# Shaping a minibinder against thioredoxin

A tryptophan just ahead of the active-site cysteines marked one edge of the binding site on this thioredoxin from Actinomycetota. Beside it lay an acidic loop, a short helix bearing proline and methionine, and a loop carrying lysine and threonine.

Target sequence: MSHSRDVTDASFQADVLDAEKTVIVDFWAPWCGPCKAVSPVLDQIAAENPGIELVKIDVDDNPEIAMKYKITSIPAMKVFQKGEVVKTVIGAKPKPALEQEFADFLK

Starting minibinder, 74 residues: SRRTRRAQRRLAKYERYRGLAYFAYRLFRRYFRRQGRRFSRREVRRLIRDFFADIEDEDFVEDFIEAFQDVMFN

In silico complex, binder last:
């Protein structure tokens, strides 16, 4: 079962930028093999850390947000706090590496 | 699409950017289609340059713009 929800160009403001929690946004696409490898790892991290919220955005279907944040490579993960990007992680990584990248936000 | 594959073959000499060229081409096709209006060549160029502002290889960026515009406007 996924511990994340899908967001869109239309819902991004409400679901990410206006959120009170720290939000990790997973930028992915159906044709992206490495994206599929990282998705279950992110689900695991979110399940273990209820203080953060994980959302996923399909860049094939949501080009406006992908352009706004200059997503030039996927998988990409961006951490949002109070409507601002505070961390960017590019590429599929194993769970310990992702936890290290996100450590400041998993406290 | 055949046009997408043709444009990507034209950019194949940029081995460093093969994934980016494929990804960005698809992204821009969907973006411009969904705006519900026509764009001039200059508007398209400006938006693509802004998107690629941090890409070091100016020849790649220029060639990408030309390949994309050729498909979009021809």
């Amino acid at each position: 079962m996924s511990h994340s929800r899908d967001v869109t160009d239309a819902s991004f403001q409400a679901d990410v930028l206006d959120a009170e929690k720290t939000v990790i946004v997973d930028f992915w696409a159906p044709w992206c093999g490495p994206c599929k490898a990282v998705s279950p790892v992110l689900d695991q991290i979110a399940a273990e850390n209820p203080g953060i919220e994980l959302v996923k955005i399909d860049v094939d279907d949501n080009p406006e947000i992908a352009m706004k944040y200059k997503i030039t490579s996927i998988p990409a993960m961006k951490v949002f706090q109070k409507g601002e990007v505070v961390k960017t992680v590019i590429g599929a990584k194993p769970k310990p590496a992702l936890e290290q990248e996100f450590a400041d936000f998993l406290k | 699409s055949r046009r997408t594959r043709r444009a990507q073959r034209r950019l194949a000499k940029y081995e460093r950017y093969r994934g980016l060229a494929y990804f960005a081409y698809r992204l821009f096709r969907r973006y411009f289609r969904r705006q519900g209006r026509r764009f001039s060549r200059r508007e398209v160029r400006r938006l693509i340059r802004d998107f690629f502002a941090d890409i070091e290889d100016e020849d790649f960026v220029e060639d990408f713009i030309e390949a994309f515009q050729d498909v979009m406007f021809n």

All structures and outcomes here came from computation, and none reflects a measured affinity. Each design was compared with the template, meaning the best design up to that point.

## 1. L27H and F51W

The first design changed two hydrophobic binder residues. L27, on helix 2, had rested against target P63, A66 and M67, and F51, on helix 3, against M67, K70, I71 and T72. Computed binding went down sharply. The binder could not be placed reliably, so its new contacts were unknown. A polar histidine or an oversized tryptophan could have been responsible.

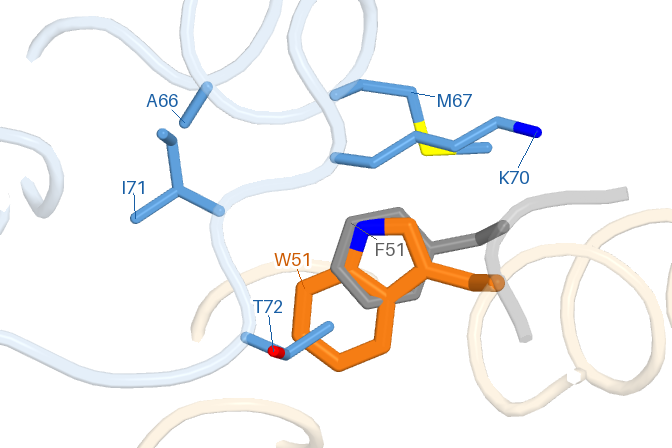
F51W near target A66, M67, K70, I71 and T72, with the old side chain in gray, the new one in orange and target residues in blue. Dashes in these pictures mark polar contacts in a single prediction; the discussion ignores those that don't recur across predictions.

## 2. L27W and F28N

Binder L27, which covered target P63, A66 and M67, became tryptophan, while its neighbor F28, which leaned on M67, became asparagine. The pair sent computed binding far down, and no dependable arrangement of the complex emerged. Crowding at position 27 and lost hydrophobic contact at position 28 were both plausible causes.

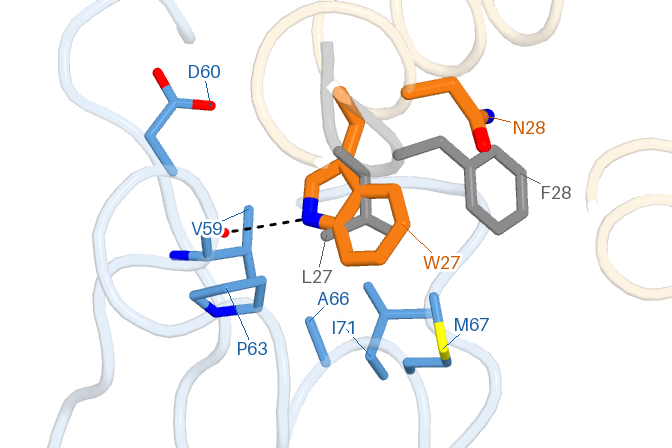
L27W and F28N beside target P63, A66 and M67.

## 3. L27Y

Here the binder leucine facing target P63, A66 and M67 was mutated alone, to tyrosine. Computed binding fell steeply, again leaving the binder's placement uncertain. A change at position 27 was thus enough to upset the model, probably because this patch accommodated a compact aliphatic side chain better than a long aromatic one.

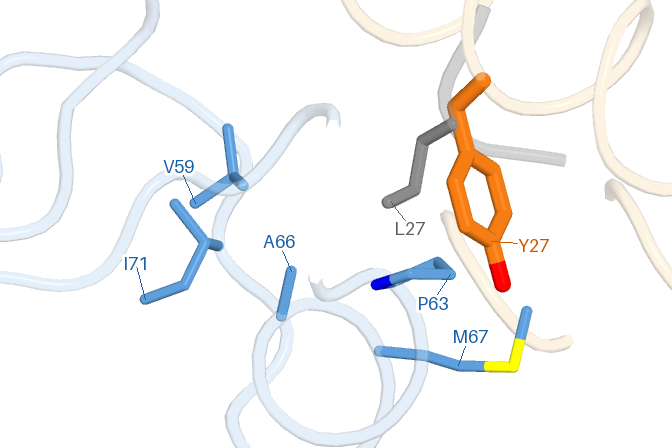
L27Y with target V59, P63, A66, M67 and I71.

## 4. R30Y

Tyrosine replaced binder R30 on helix 2. The arginine had lain against target D60 and P63, forming a salt bridge with D60 and a hydrogen bond to its backbone. Computed binding went down. Y30 touched target D61 and P63 without those polar bonds. Binder F23 also lost target T72, and binder Q35 its hydrogen bond to E64, suggesting that the ring disturbed the wider fit.

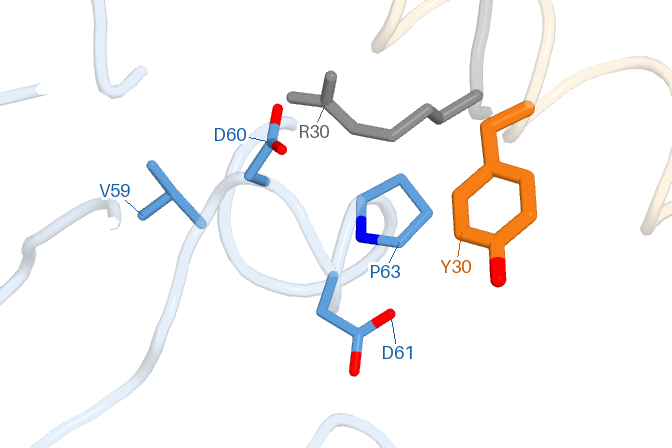
R30Y next to target V59, D60, D61 and P63.

## 5. R30G

The same binder arginine, with its bonds to target D60, was cut back to glycine. Computed binding held about level, although G30 only grazed target P63. The arginine's bonds therefore seemed dispensable, and the cost of tyrosine more likely came from its rigid bulk than from the missing charge.

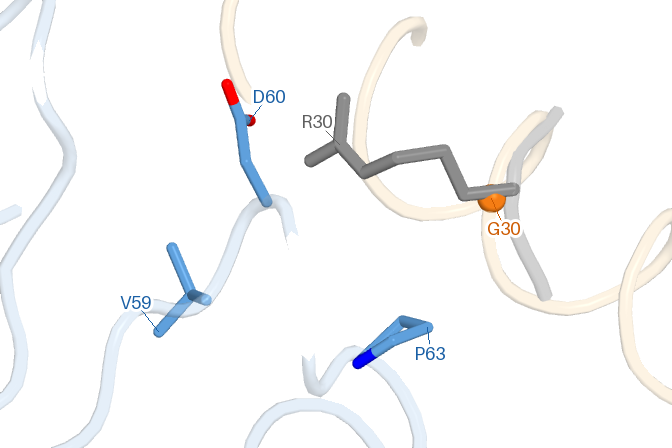
R30G alongside target V59, D60 and P63.

## 6. Q35K

Further along helix 2, binder Q35, which hydrogen-bonded to target E64, became lysine. There was little change in computed binding. K35 lay against E64 and formed a salt bridge with it. Charged groups give up favorable interactions with water when they pair, which may have cancelled any benefit.

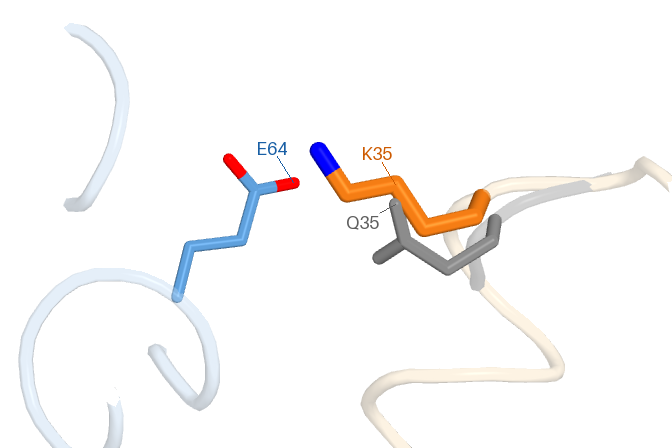
Q35K and target E64.

## 7. Q35R

Arginine was next to replace binder Q35 and its hydrogen bond to target E64. Once more, computed binding stayed about the same. R35 also formed a salt bridge with E64, so a charge pair here appeared to be worth no more than a neutral hydrogen bond. The starting design remained the template.

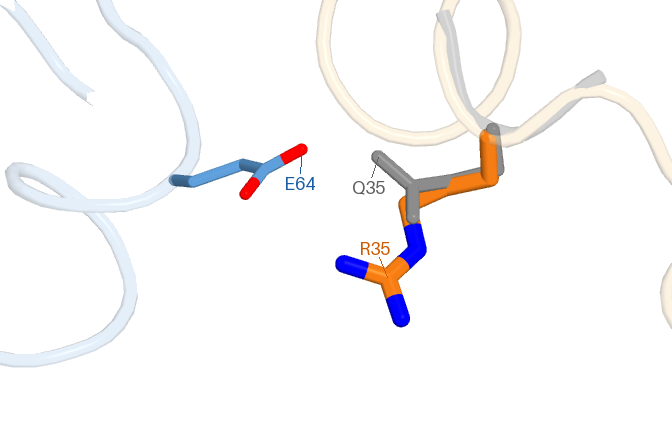
Q35R opposite target E64.

## 8. L20T

Binder L20, on helix 2, had sat against target T72 and was mutated to the smaller, more polar threonine. Computed binding went up, and this design became the template. T20 hardly reached T72, but a backbone hydrogen bond appeared between binder D50 and target K70. Removing bulk may have let that target loop settle against helix 3.

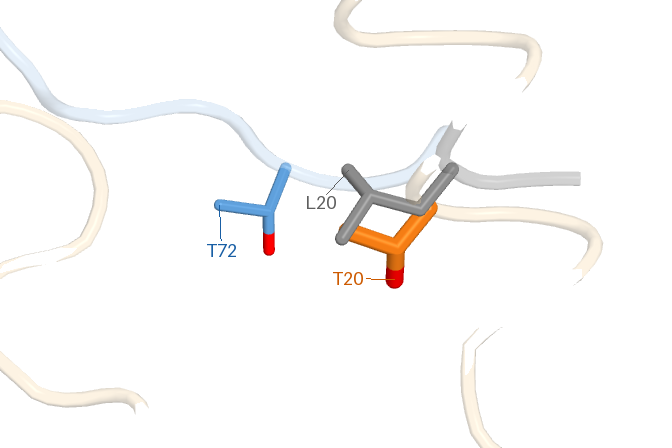
L20T beside target T72.

## 9. L47I

On helix 3, binder L47 had made no consistent contact with the target and was exchanged for its isomer, isoleucine. The mutation raised computed binding and was carried forward. I47 only brushed target M67, too little to explain the gain. A change in packing between the binder's own helices was one possibility.

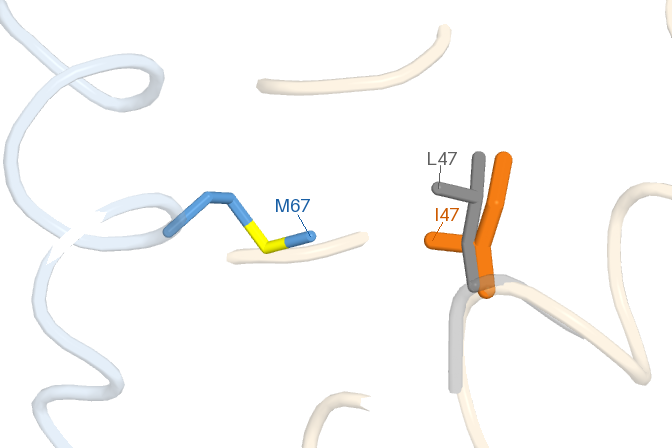
L47I near target M67.

## 10. Y25L and A53E

Neither binder Y25, on helix 2, nor A53, in a loop, had maintained contact with the target. With leucine and glutamate in their places, computed binding went up, and both mutations joined the template. E53 formed a salt bridge with target K70, while L25 stayed out of the interface. Binder R30 also regained the hydrogen bond to the target D60 backbone seen in the starting design. The new charge pair was a likely contributor, but neither mutation was tested alone.

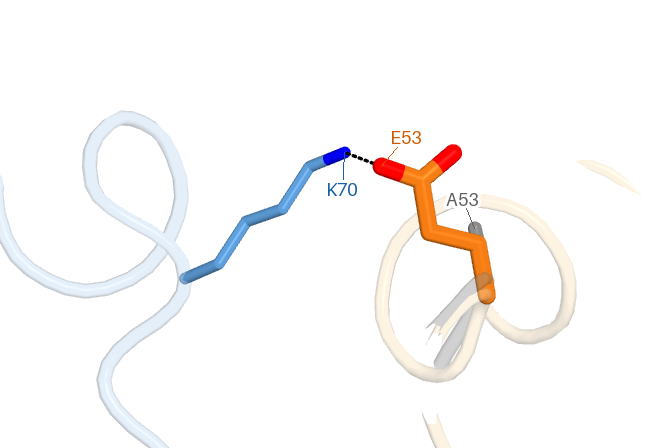
A53E with target K70.

## 11. F28R and Y31F

Binder F28, which touched target M67, became arginine, and binder Y31, which spanned target P63, E64 and M67, lost its hydroxyl to become phenylalanine. A large drop in computed binding followed, and the model was too uncertain to assign contacts. Placing a charge against methionine looked like the harsher change, although a role for the hydroxyl could not be excluded.

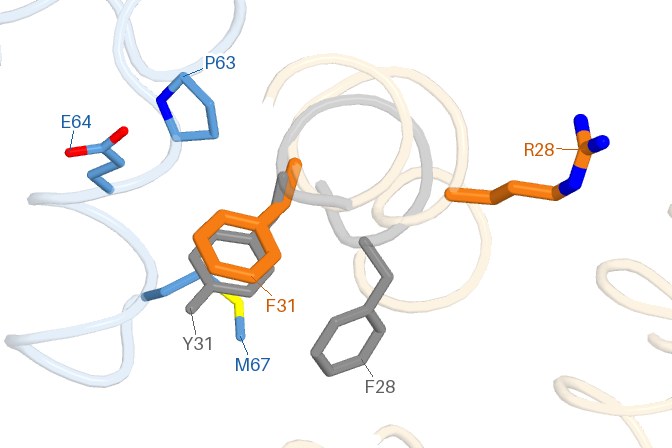
F28R and Y31F by target P63, E64 and M67.

## 12. Y22Q and F23W

This design altered adjacent aromatic residues on binder helix 2. Y22 had rested on the target tryptophan, W31, and F23 had nestled among target W31, V59, I71, T72 and I74. Computed binding went down by a wide margin.

Q22 made no lasting contact. W23 kept target W31, V59 and T72, reached A66 and hydrogen-bonded to the I71 backbone, but no longer packed against I71 or I74. Binder F51 picked up I71. The larger ring may have fitted poorly, or the loss of Y22 may have mattered more.

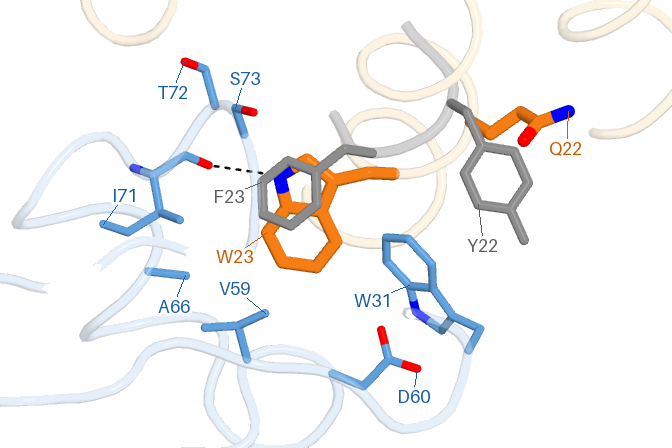
Y22Q and F23W among target W31, V59, A66, I71 and T72.

## 13. L27Y

Tyrosine again replaced binder L27 over target P63, A66 and M67, now in the updated template. Computed binding went down, though less severely than in design 3. Y27 kept those contacts and added hydrogen bonds to the backbones of P63 and M67.

The surroundings shifted as well. Gains included a salt bridge from binder R30 to target D61, but binder R26 lost its bridge to D60, R30 left P63, and binder Y31 left E64. Making room for the ring apparently cost more than the new bonds returned.

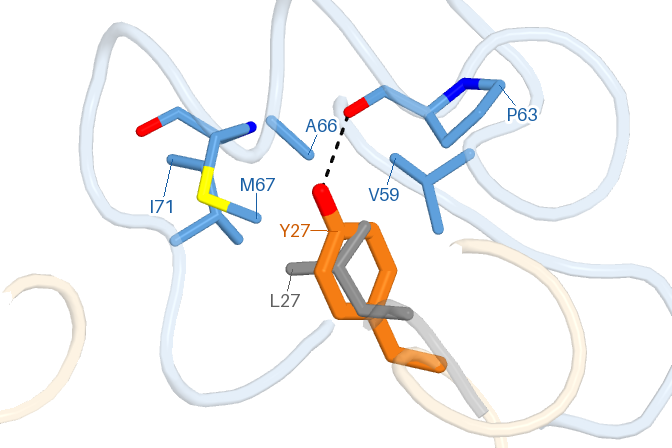
L27Y against target P63, A66 and M67, with V59 and I71 also drawn.

## 14. F23K

Lysine took the place of binder F23 amid target W31, V59, I71, T72 and I74. Computed binding dropped heavily. K23 merely skimmed target T72, S73 and I74. Binder Y22 and R26 both came away from W31, and binder R30 lost its salt bridge to D60. This largely nonpolar patch probably disfavored a charge, and the phenylalanine seemed to have helped seat its neighbors.

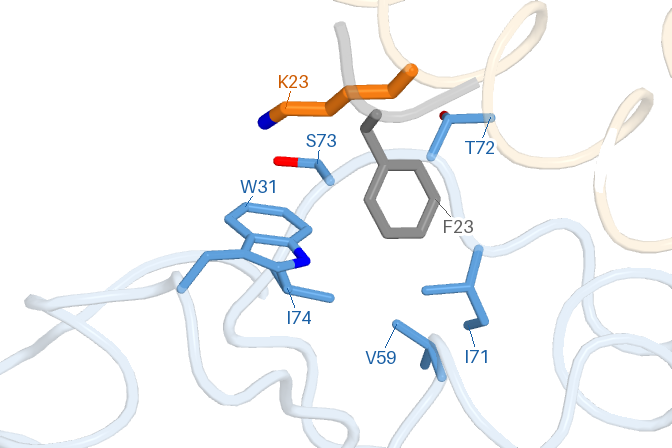
F23K with target W31, V59, I71, T72, S73 and I74.

## 15. R30Y

The tyrosine mutation of binder R30, which bonded to target D60 and touched P63, was repeated in the current template. As before, it lowered computed binding. Y30 lay on D60 and P63 without the salt bridge or hydrogen bond, and binder F51 gained contact with target I71. Since glycine had been tolerated earlier, an awkward ring beside the acidic loop remained the likelier explanation.

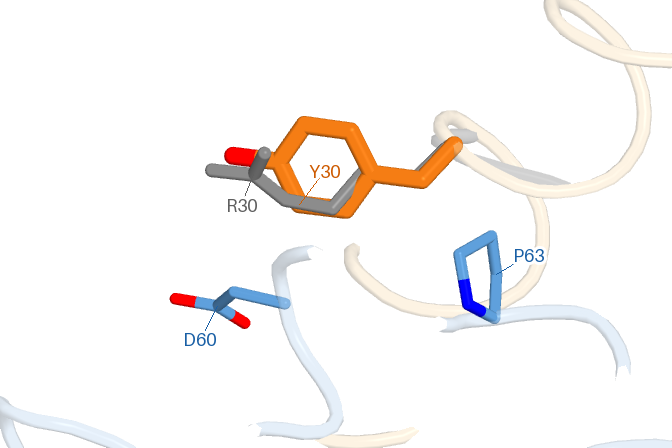
R30Y near target D60 and P63.

## 16. F23L and R26H

Binder F23, set among target W31, V59, I71, T72 and I74, became leucine. Binder R26, which touched W31 and formed a salt bridge with D60, became histidine. Computed binding was essentially unchanged, and the template was kept.

L23 contacted target W31, I71, T72 and S73, while H26 scarcely met D60 and binder R30 lost its bridge there. Binder T20 now lay against target T72 and hydrogen-bonded to its backbone, and binder F51 reached I71. Leucine probably preserved enough hydrophobic contact, with these gains offsetting the losses.

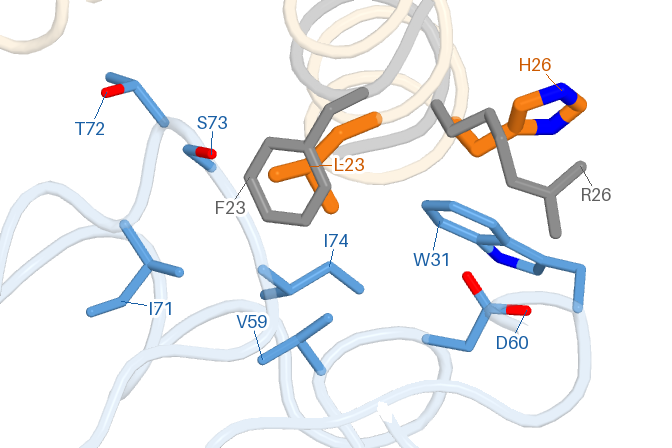
F23L and R26H around target W31, D60, I71, T72 and S73.

## What the target wanted

The best overall was design 10, which carried L20T, Y25L, L47I and A53E. Its computed binding stood far above that of the start, and its interface was predicted with confidence.

Final sequence: SRRTRRAQRRLAKYERYRGTAYFALRLFRRYFRRQGRRFSRREVRRIIRDFFEDIEDEDFVEDFIEAFQDVMFN

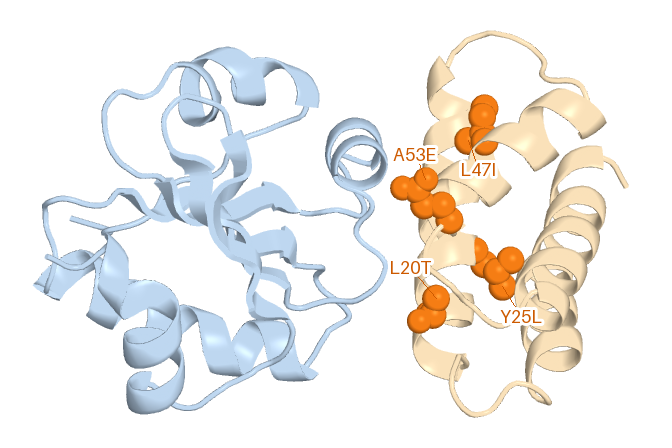
The final complex, with the target in pale blue, the binder in pale orange and the side chains that differ from the start as orange spheres.

The predictions favored a hydrophobic center on binder helix 2, with F23 among target W31, V59, I71, T72 and I74, and a compact L27 on P63, A66 and M67. Leucine also served at position 23, at least together with R26H. Aromatic binder residues surrounded this center: Y22 on target W31, F28, Y31 and F51 around M67, and F52 on T72.

At the edges, the favored design matched the target's charges. Binder R26, R30 and R34 faced target D60 and D61, while binder D50 and E53 paired with K70. The models also preferred threonine to leucine at binder position 20, and isoleucine to leucine at 47. Not every salt bridge counted, since removing R30 or adding a positive charge at 35 made little difference.

The predictions argued against lysine at binder position 23 and tyrosine at 27 or 30. Tryptophan at 23, 27 or 51, histidine at 27 and polar residues at 28 also fared badly, though only paired mutations tested them. Overall, the models rewarded a well-fitted nonpolar center above extra hydrogen bonds from larger side chains.